A glycine at the very end of the target chain marks one edge of this site, beside an aspartate and close to a patch of nonpolar side chains. The target was a (2Fe-2S)-binding protein from Actinomycetes, or possibly one domain of it, and the binder was a nanobody. Every structure and every effect on binding described here was computed, not measured.

Target sequence: MTAEAIRVARTDATGNTVLEVEIYGSTHVLDWPPGKKLLDVLLDAGIDAPYVCRESACATCICSVKSGQTRMLMNESLIDSEVADGFTLACQTLPESDRVQIFFDG

Starting nanobody: EVKLVESGGGLVQPGGSLRLSCAASGSGSIIFTMGWYRQTPGKQRDLVADIRIGGRTNYGDSVKGRFTISRDNTKNTVYLQMNSLKPEDTAVYYCYGRTLIEVEYWGQGTQVTVSS

The predicted pose of the binder on its target:
């Protein structure tokens, strides 16, 4: 009983990344479910993040990862040095840590 | 290496319109800011307008309300719609680009002449 209850509680408690995003002079704190793309989290929350192609090709959705870990599903527009400097494409970005801070300067 | 190629300059009468285009080509860093500066003989280059990759724009005071900058990121192309042109708008217009790492690129310039 205790092992089963602990597993359920841990899954519910540890399922989402804490997303902090600064965009258009405002800061938002959102839940970021595993497997959900950053752009979709922002748009579903009513935040008008920039995008066009949604396919990593045009870089309109570019933003900076200020802290935390992320990965991209696809990347056809950023070069390795830009990724190393912390830039990512919101339309392709998934969380890889418990907390992630994002900044849009576009 | 990035190369910027302007088009659309020419001669126009006062009150007329022109549309400038500038396409970026080549491999390299993302061009975060694109836009135009202009230069008349004996003066420094002045900002006309620029636009960031996400759509945020910035205009020089003398062109606000008359010029509109836009950008197609799928084509790496920036456009300047110039309406209500005045003789004071006569200049060489240079396409400008700045990457995420602050490297600047300039086109060779295109002449715009507003004269009756």
């Amino acid at each position: 009983m205790t092992a089963e209850a602990i597993r359920v509680a841990r899954t519910d408690a540890t399922g989402n990344t804490v997303l902090e995003v600064e965009i258009y002079g405002s800061t938002h704190v959102l839940d970021w479910p595993p497997g959900k793309k950053l752009l979709d989290v922002l748009l579903d929350a009513g935040i008008d993040a920039p995008y066009v192609c949604r396919e990593s090709a045009c870089a309109t959705c570019i933003c900076s990862v200020k802290s935390g870990q992320t990965r991209m599903l696809m990347n056809e527009s950023l070069i390795d040095s830009e990724v190393a400097d912390g830039f990512t494409l919101a339309c392709q970005t998934l969380p890889e840590s418990d907390r992630v801070q994002i900044f849009f300067d576009g | 290496e990035v190369k910027l190629v302007e088009s659309g300059g020419g001669l126009v009468q006062p009150g007329g319109s022109l549309r400038l285009s500038c396409a970026a080509s080549g491999s390299g860093s993302i061009i975060f800011t694109m836009g135009w500066y202009r230069q008349t003989p004996g003066k420094q280059r002045d900002l006309v307008a620029d636009i960031r990759i996400g759509g945020r724009t910035n205009y020089g005071d003398s062109v606000k309300g008359r010029f509109t900058i836009s950008r197609d990121n799928t084509k790496n192309t920036v456009y300047l719609q110039m309406n209500s042109l005045k003789p004071e708008d006569t200049a060489v217009y240079y396409c400008y680009g700045r990457t995420l790492i602050e490297v600047e690129y300039w086109g060779q310039g295109t002449q715009v002449t507003v004269s009756s």

Numbering runs sequentially along each chain and follows no antibody scheme. All mutations were in the binder, and the residues they contacted belonged to the target.

## Mutant 1

S29A in CDR1 removed a hydroxyl from a residue hydrogen-bonded to target E82. In CDR2, G54E replaced a glycine that brushed P50, T60 and G106, and R56K changed a residue whose backbone bonded to that of G106. Together they were expected to hurt binding badly. No reliable pose emerged, though a glutamate near the acidic end of the target may have been repelled.

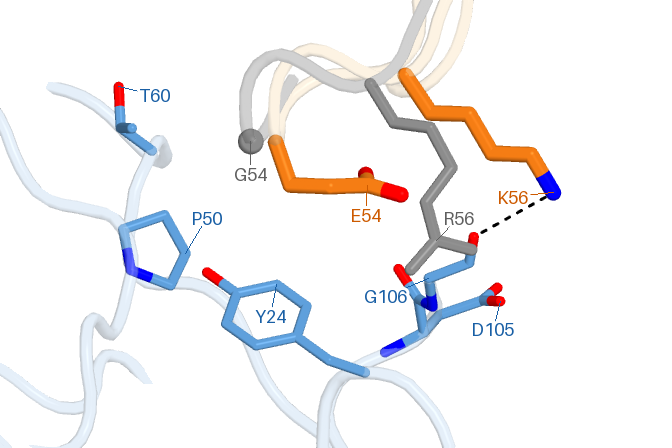
G54E and R56K near target P50, T60, D105 and G106, with old side chains in gray, new ones in orange and target residues in blue. Throughout, dashed lines are the polar contacts of just the one model drawn; some don't hold up in repeat predictions, and the text doesn't count them.

## Mutant 2

I30G removed a CDR1 side chain that lay against target A59, S77, L78 and E82. It came with G54S, near P50, and with L100K, where the CDR3 leucine rested on I62, E82 and F87. The combination was expected to hurt severely, and the complex could not be modelled with confidence. Giving up two greasy side chains probably left the nonpolar patch poorly covered.

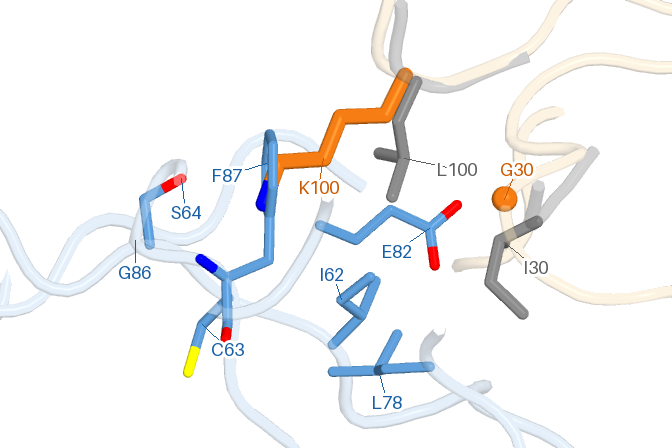
L100K and I30G, laid onto the earlier design's pose, with target I62, L78, E82 and F87.

## Mutant 3

F32I altered the CDR1 ring lying on target D105 and G106, I53F enlarged the CDR2 contact with A59, and G55Q added a side chain to a glycine that grazed G106. These were expected to hurt a great deal. With no dependable pose, the cause remained unclear.

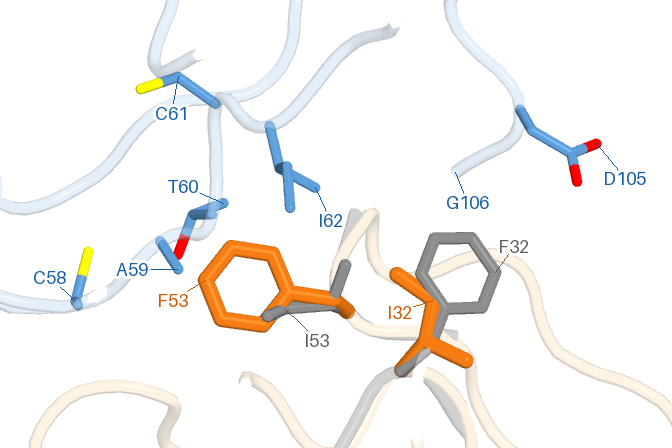
I53F and F32I, laid onto the earlier design's pose, with target A59, T60, I62, D105 and G106.

## Mutant 4

G54L put bulk where the glycine skimmed target P50, T60 and G106, while L100D replaced the leucine on I62, E82 and F87. The pair was expected to hurt heavily, and its placement was uncertain. Aspartate would plausibly suit neither the nonpolar surface nor the like charge of E82, and leucine may have crowded the CDR2 turn.

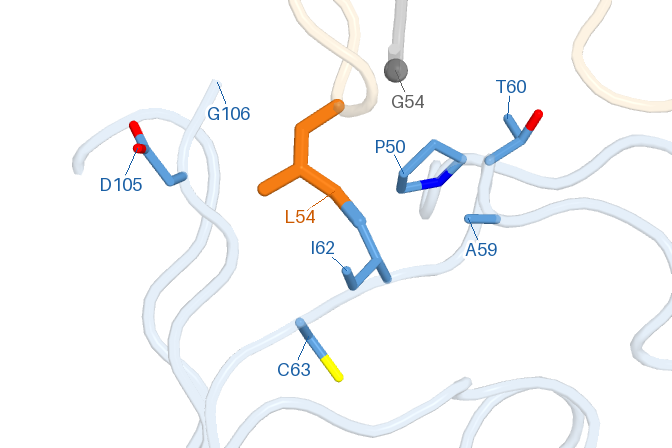
G54L beside target P50, T60 and G106.

## Mutant 5

S29K replaced the serine bonded to target E82. R52Q neutralized a CDR2 arginine that formed a salt bridge with D105, hydrogen-bonded to its backbone and lay against G106. This mutant was expected to hurt, though less than the preceding ones. No trustworthy pose was found, but glutamine cannot form a salt bridge, which may explain the loss.

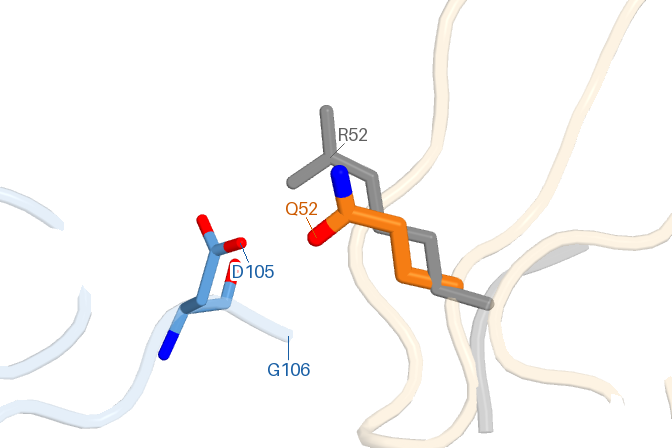
R52Q next to target D105 and G106.

## Mutant 6

S29G and I53A trimmed the side chains that met target E82 and A59, respectively. Shrinking both was expected to hurt. The binder had no well-defined position, perhaps because it had surrendered a hydrogen bond and nonpolar contact at once.

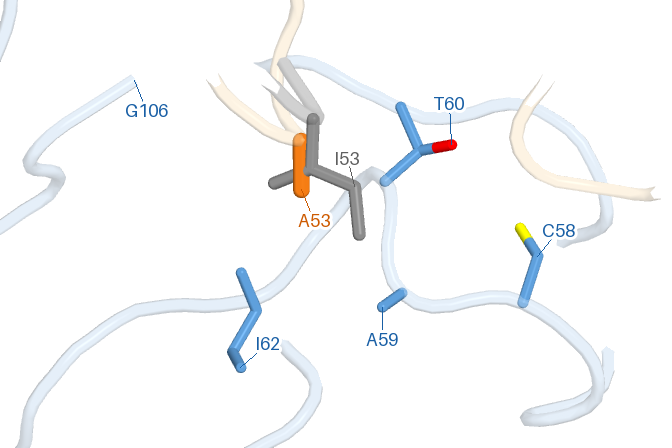
I53A facing target A59, T60 and I62.

## Mutant 7

S29R lengthened the residue bonded to target E82, I53L moved the branch of the side chain on A59, and G54S changed the glycine near P50 and T60. The three were expected to hurt considerably and gave no convincing pose. Even serine may have been too much at binder position 54, since glycine allows backbone angles that other residues resist.

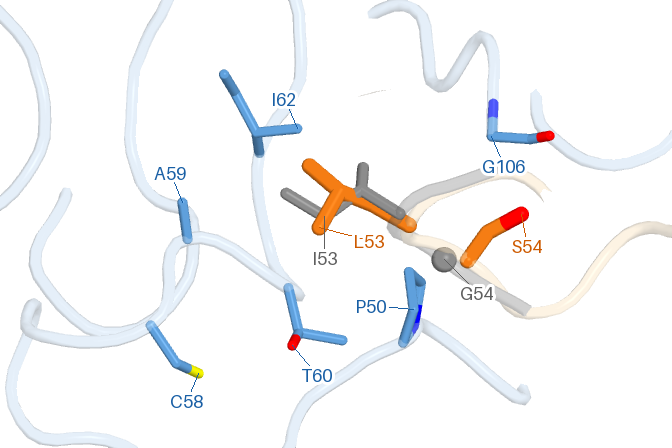
I53L and G54S with target P50, A59, T60 and G106.

## Mutant 8

I30Y placed an aromatic ring where isoleucine met target A59, S77, L78 and E82, and G54M extended the glycine beside P50, T60 and G106. The changes were expected to hurt by a wide margin. The pose was unresolved, and either larger residue could have obstructed a close approach.

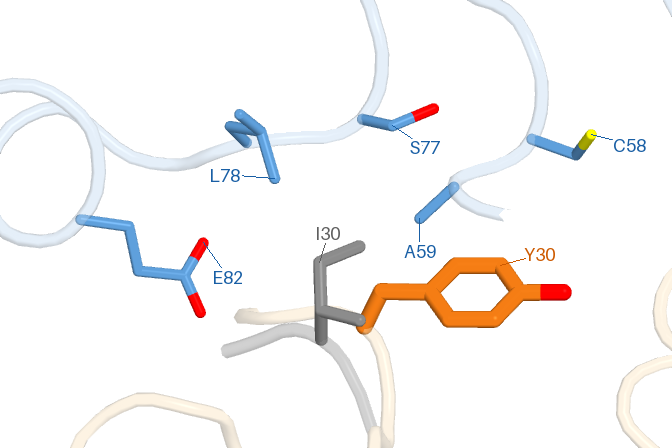
I30Y among target A59, S77, L78 and E82.

## Mutant 9

G28E changed a CDR1 glycine that only skimmed target I79. S29R again replaced the serine bonded to E82, and G55S altered the glycine grazing G106. They were expected to make little difference.

Binder E28 and S55 stayed on the fringes of the same residues, while R29 traded the hydrogen bond for packing on I79. The serine's bond therefore seemed dispensable, and S29R alone was unlikely to explain mutant 7. The starting nanobody remained the best design so far.

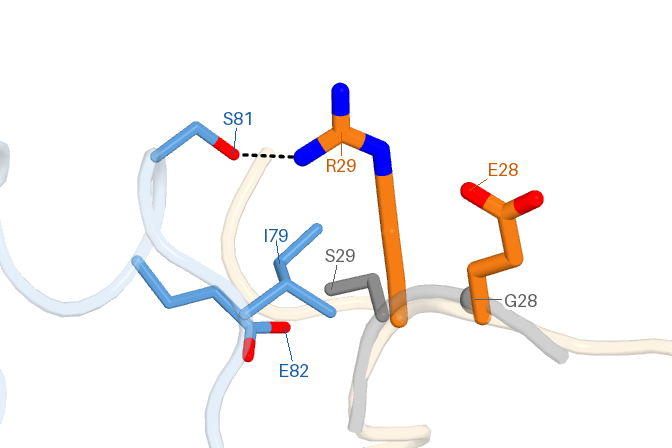
S29R and G28E near target I79, S81 and E82.

## Mutant 10

I53M replaced the branched residue on target A59 with a longer, flexible one, and G55F put a ring on the glycine at the edge of G106. This pair was expected to help greatly.

Binder M53 reached T60 and I62 as well as A59, and F55 settled against V52 and T60. The backbones of binder G54 and F55 both hydrogen-bonded to that of target G106. Binder R56 also gained packing on G106, and I30 on I62. The new side chains probably covered more nonpolar surface and seated CDR2 against the chain end, although their shares could not be separated. Both were carried forward in the new best design so far.

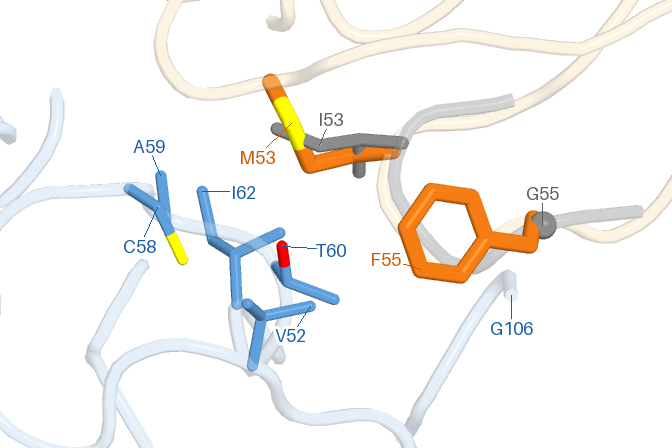
I53M and G55F against target V52, A59, T60, I62 and G106.

## Mutant 11

M53L shortened the residue spanning target A59, T60 and I62. G54S changed a glycine now bonded to the G106 backbone, and F55G removed the ring from V52 and T60. Relative to mutant 10, this was expected to hurt sharply. No credible pose remained, presumably because so much of the CDR2 fit had changed at once.

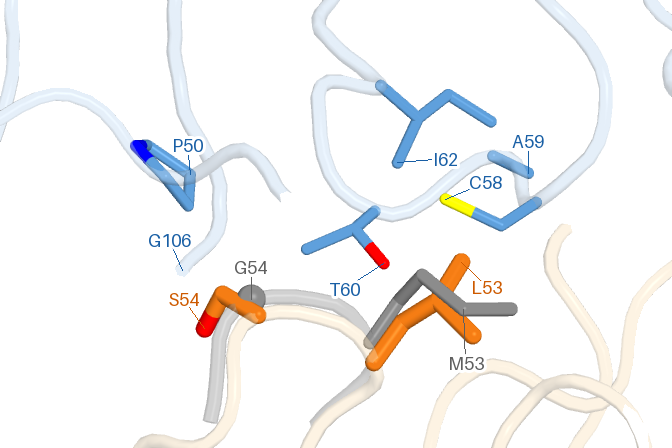
M53L and G54S with target P50, A59, T60, I62 and G106.

## Mutant 12

I30L reshaped the side chain amid target A59, I62, S77, L78 and E82. G54S again altered the glycine bonded to G106, and L100Q made the contact with I62, E82 and F87 polar. The set was expected to hurt substantially, and the binder could not be placed reliably. Glutamine seemed a poor match for the patch, but the accompanying G54S left that unproven.

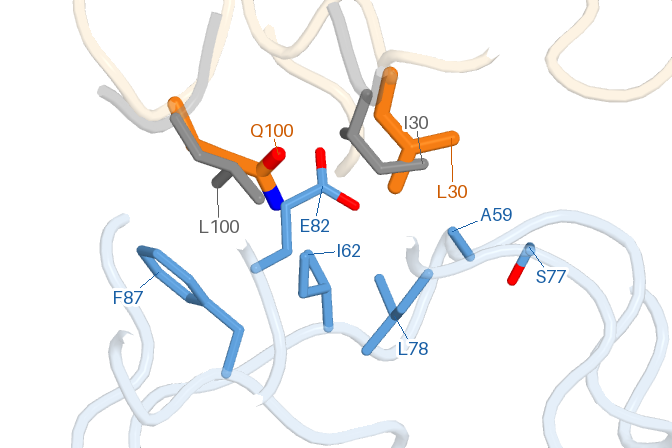
I30L and L100Q around target I62, L78, E82 and F87.

## Mutant 13

S29R changed a serine that now only brushed target I79 and E82, and F55G took the ring off V52 and T60. V103N altered a CDR3 residue with no steady contact. These mutations were expected to hurt markedly.

Binder R29 leaned on I79, and N103 still made no lasting contact. G55 kept the backbone bond to G106 but lost the ring's packing, while binder I30 lost its hold on I62 and E82. The missing ring was a likely cause, although the arginine may also have disturbed its neighbour I30.

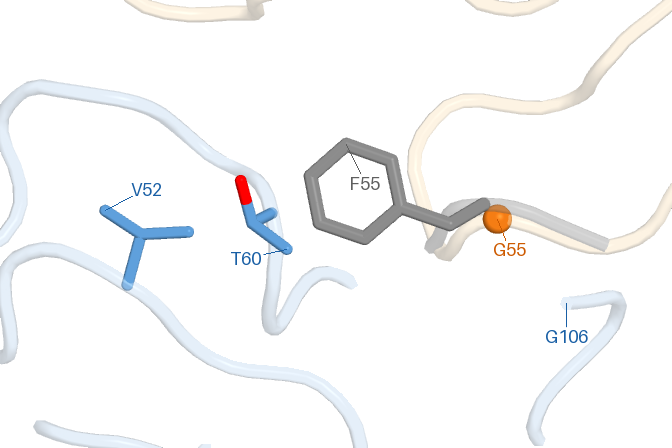
F55G beside target V52, T60 and G106.

## Mutant 14

F32R put a charge in place of the ring that now lay on target I62 and D105, and G54M enlarged the glycine bonded to G106. A large loss was predicted, so these too were expected to hurt. There was no firm pose to inspect. Arginine might have paired with D105, but it would probably have covered I62 poorly, and methionine may have strained the turn.

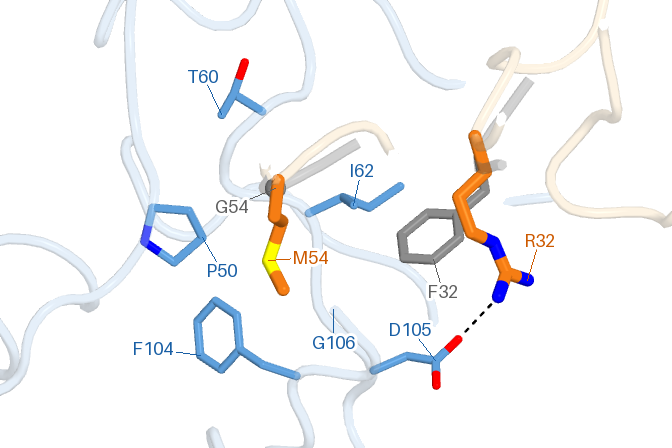
G54M and F32R near target P50, T60, I62, D105 and G106.

## Mutant 15

S29R replaced the serine bordering target I79 and E82, M53L the methionine across A59, T60 and I62, and G54S the glycine bonded to G106. This combination was expected to hurt strongly.

Binder R29 formed a salt bridge with E82 and a hydrogen bond to the S77 backbone, and R56 gained a bond to the G106 backbone. However, L53 no longer reached T60, S54 touched P50 instead of bonding to G106, and I30 again came away from I62 and E82. The new polar contacts apparently could not repay the poorer seating of the two loops.

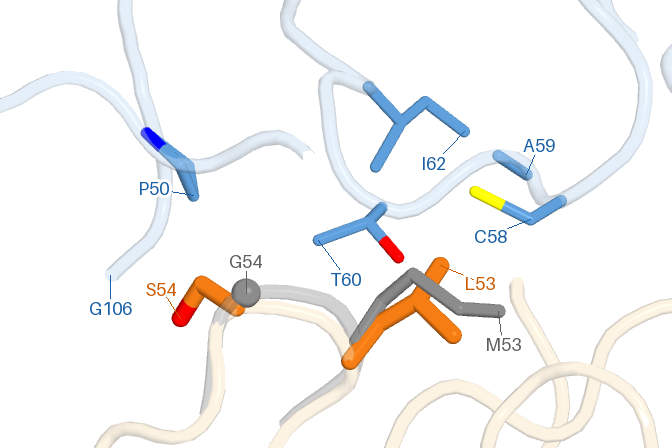
M53L and G54S among target P50, A59, T60, I62 and G106.

## Mutant 16

S29R, at the margin of target I79 and E82, was joined by F32L, on I62 and D105, and G54I, at the backbone bond to G106. They were expected to hurt badly and left the pose undetermined. A branched isoleucine was probably especially awkward in a turn suited to glycine.

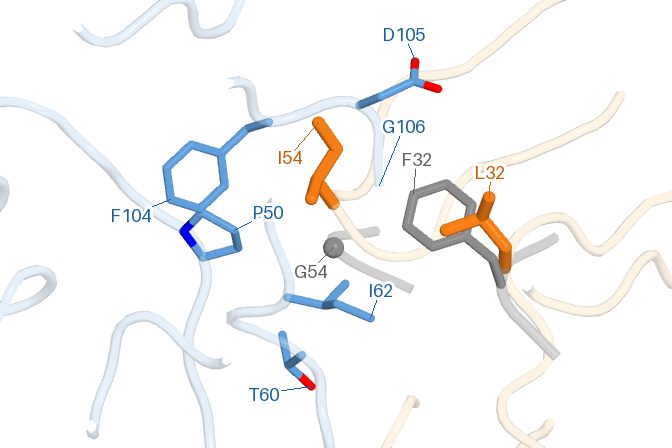
G54I and F32L with target P50, T60, I62, D105 and G106.

## Mutant 17

F32M exchanged the ring on target I62 and D105 for a flexible chain. R52K changed the arginine paired with D105 and lying on G106, and I101P altered a CDR3 residue that grazed D85. The trio was expected to help.

Binder M32 kept both of the ring's partners. K52 retained the salt bridge and packed on D105 and G106, without the bond to the D105 backbone. P101 had no steady contact, and M53 lost its packing on T60. These contacts did not explain the gain, though proline may have stiffened CDR3. All three mutations were kept.

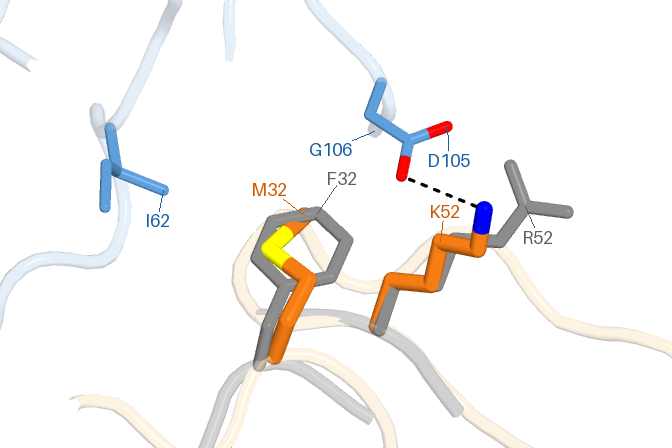
F32M and R52K against target I62, D105 and G106.

## What the target wanted

Mutant 17 was the best design overall. It carried F32M, R52K, I53M, G55F and I101P, had a confidently modelled interface, and was predicted to bind far better than the starting nanobody.

Final nanobody: EVKLVESGGGLVQPGGSLRLSCAASGSGSIIMTMGWYRQTPGKQRDLVADIKMGFRTNYGDSVKGRFTISRDNTKNTVYLQMNSLKPEDTAVYYCYGRTLPEVEYWGQGTQVTVSS

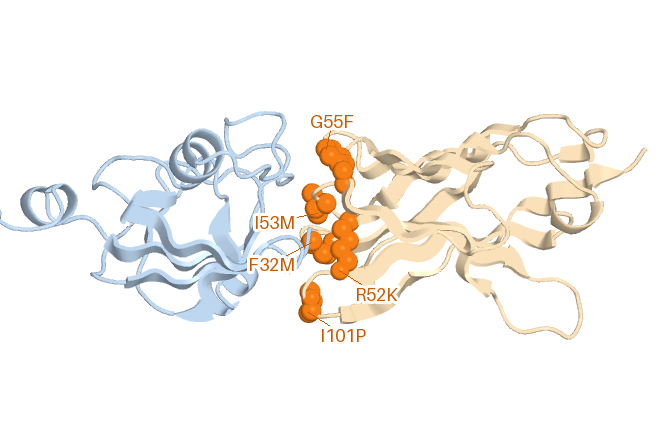
The whole final complex, with the target in pale blue, the binder in pale orange and the side chains that differ from the start as orange spheres.

The predictions favored nonpolar cover around target I62, supplied by binder I30, M32, M53 and L100 and extending to target A59, L78 and F87. An aromatic ring at binder 55 covered target V52 and T60, with framework N73 hydrogen-bonding to T60. Binder I30 also held target E82 through a backbone hydrogen bond.

At the chain end, they favored a positive charge at binder 52 facing target D105, and backbone hydrogen bonds from binder 54 to 56 to target G106. Glycine looked the safest choice at 54. Every mutant that replaced it was expected to hurt greatly, although each also carried other mutations.

With the same caveat, the predictions argued against polar or charged residues at binder 100, replacing I30, neutralizing position 52, and stripping the side chains from 53 or 55. Reaching for target E82 from binder 29 brought no predicted gain, even when a salt bridge formed.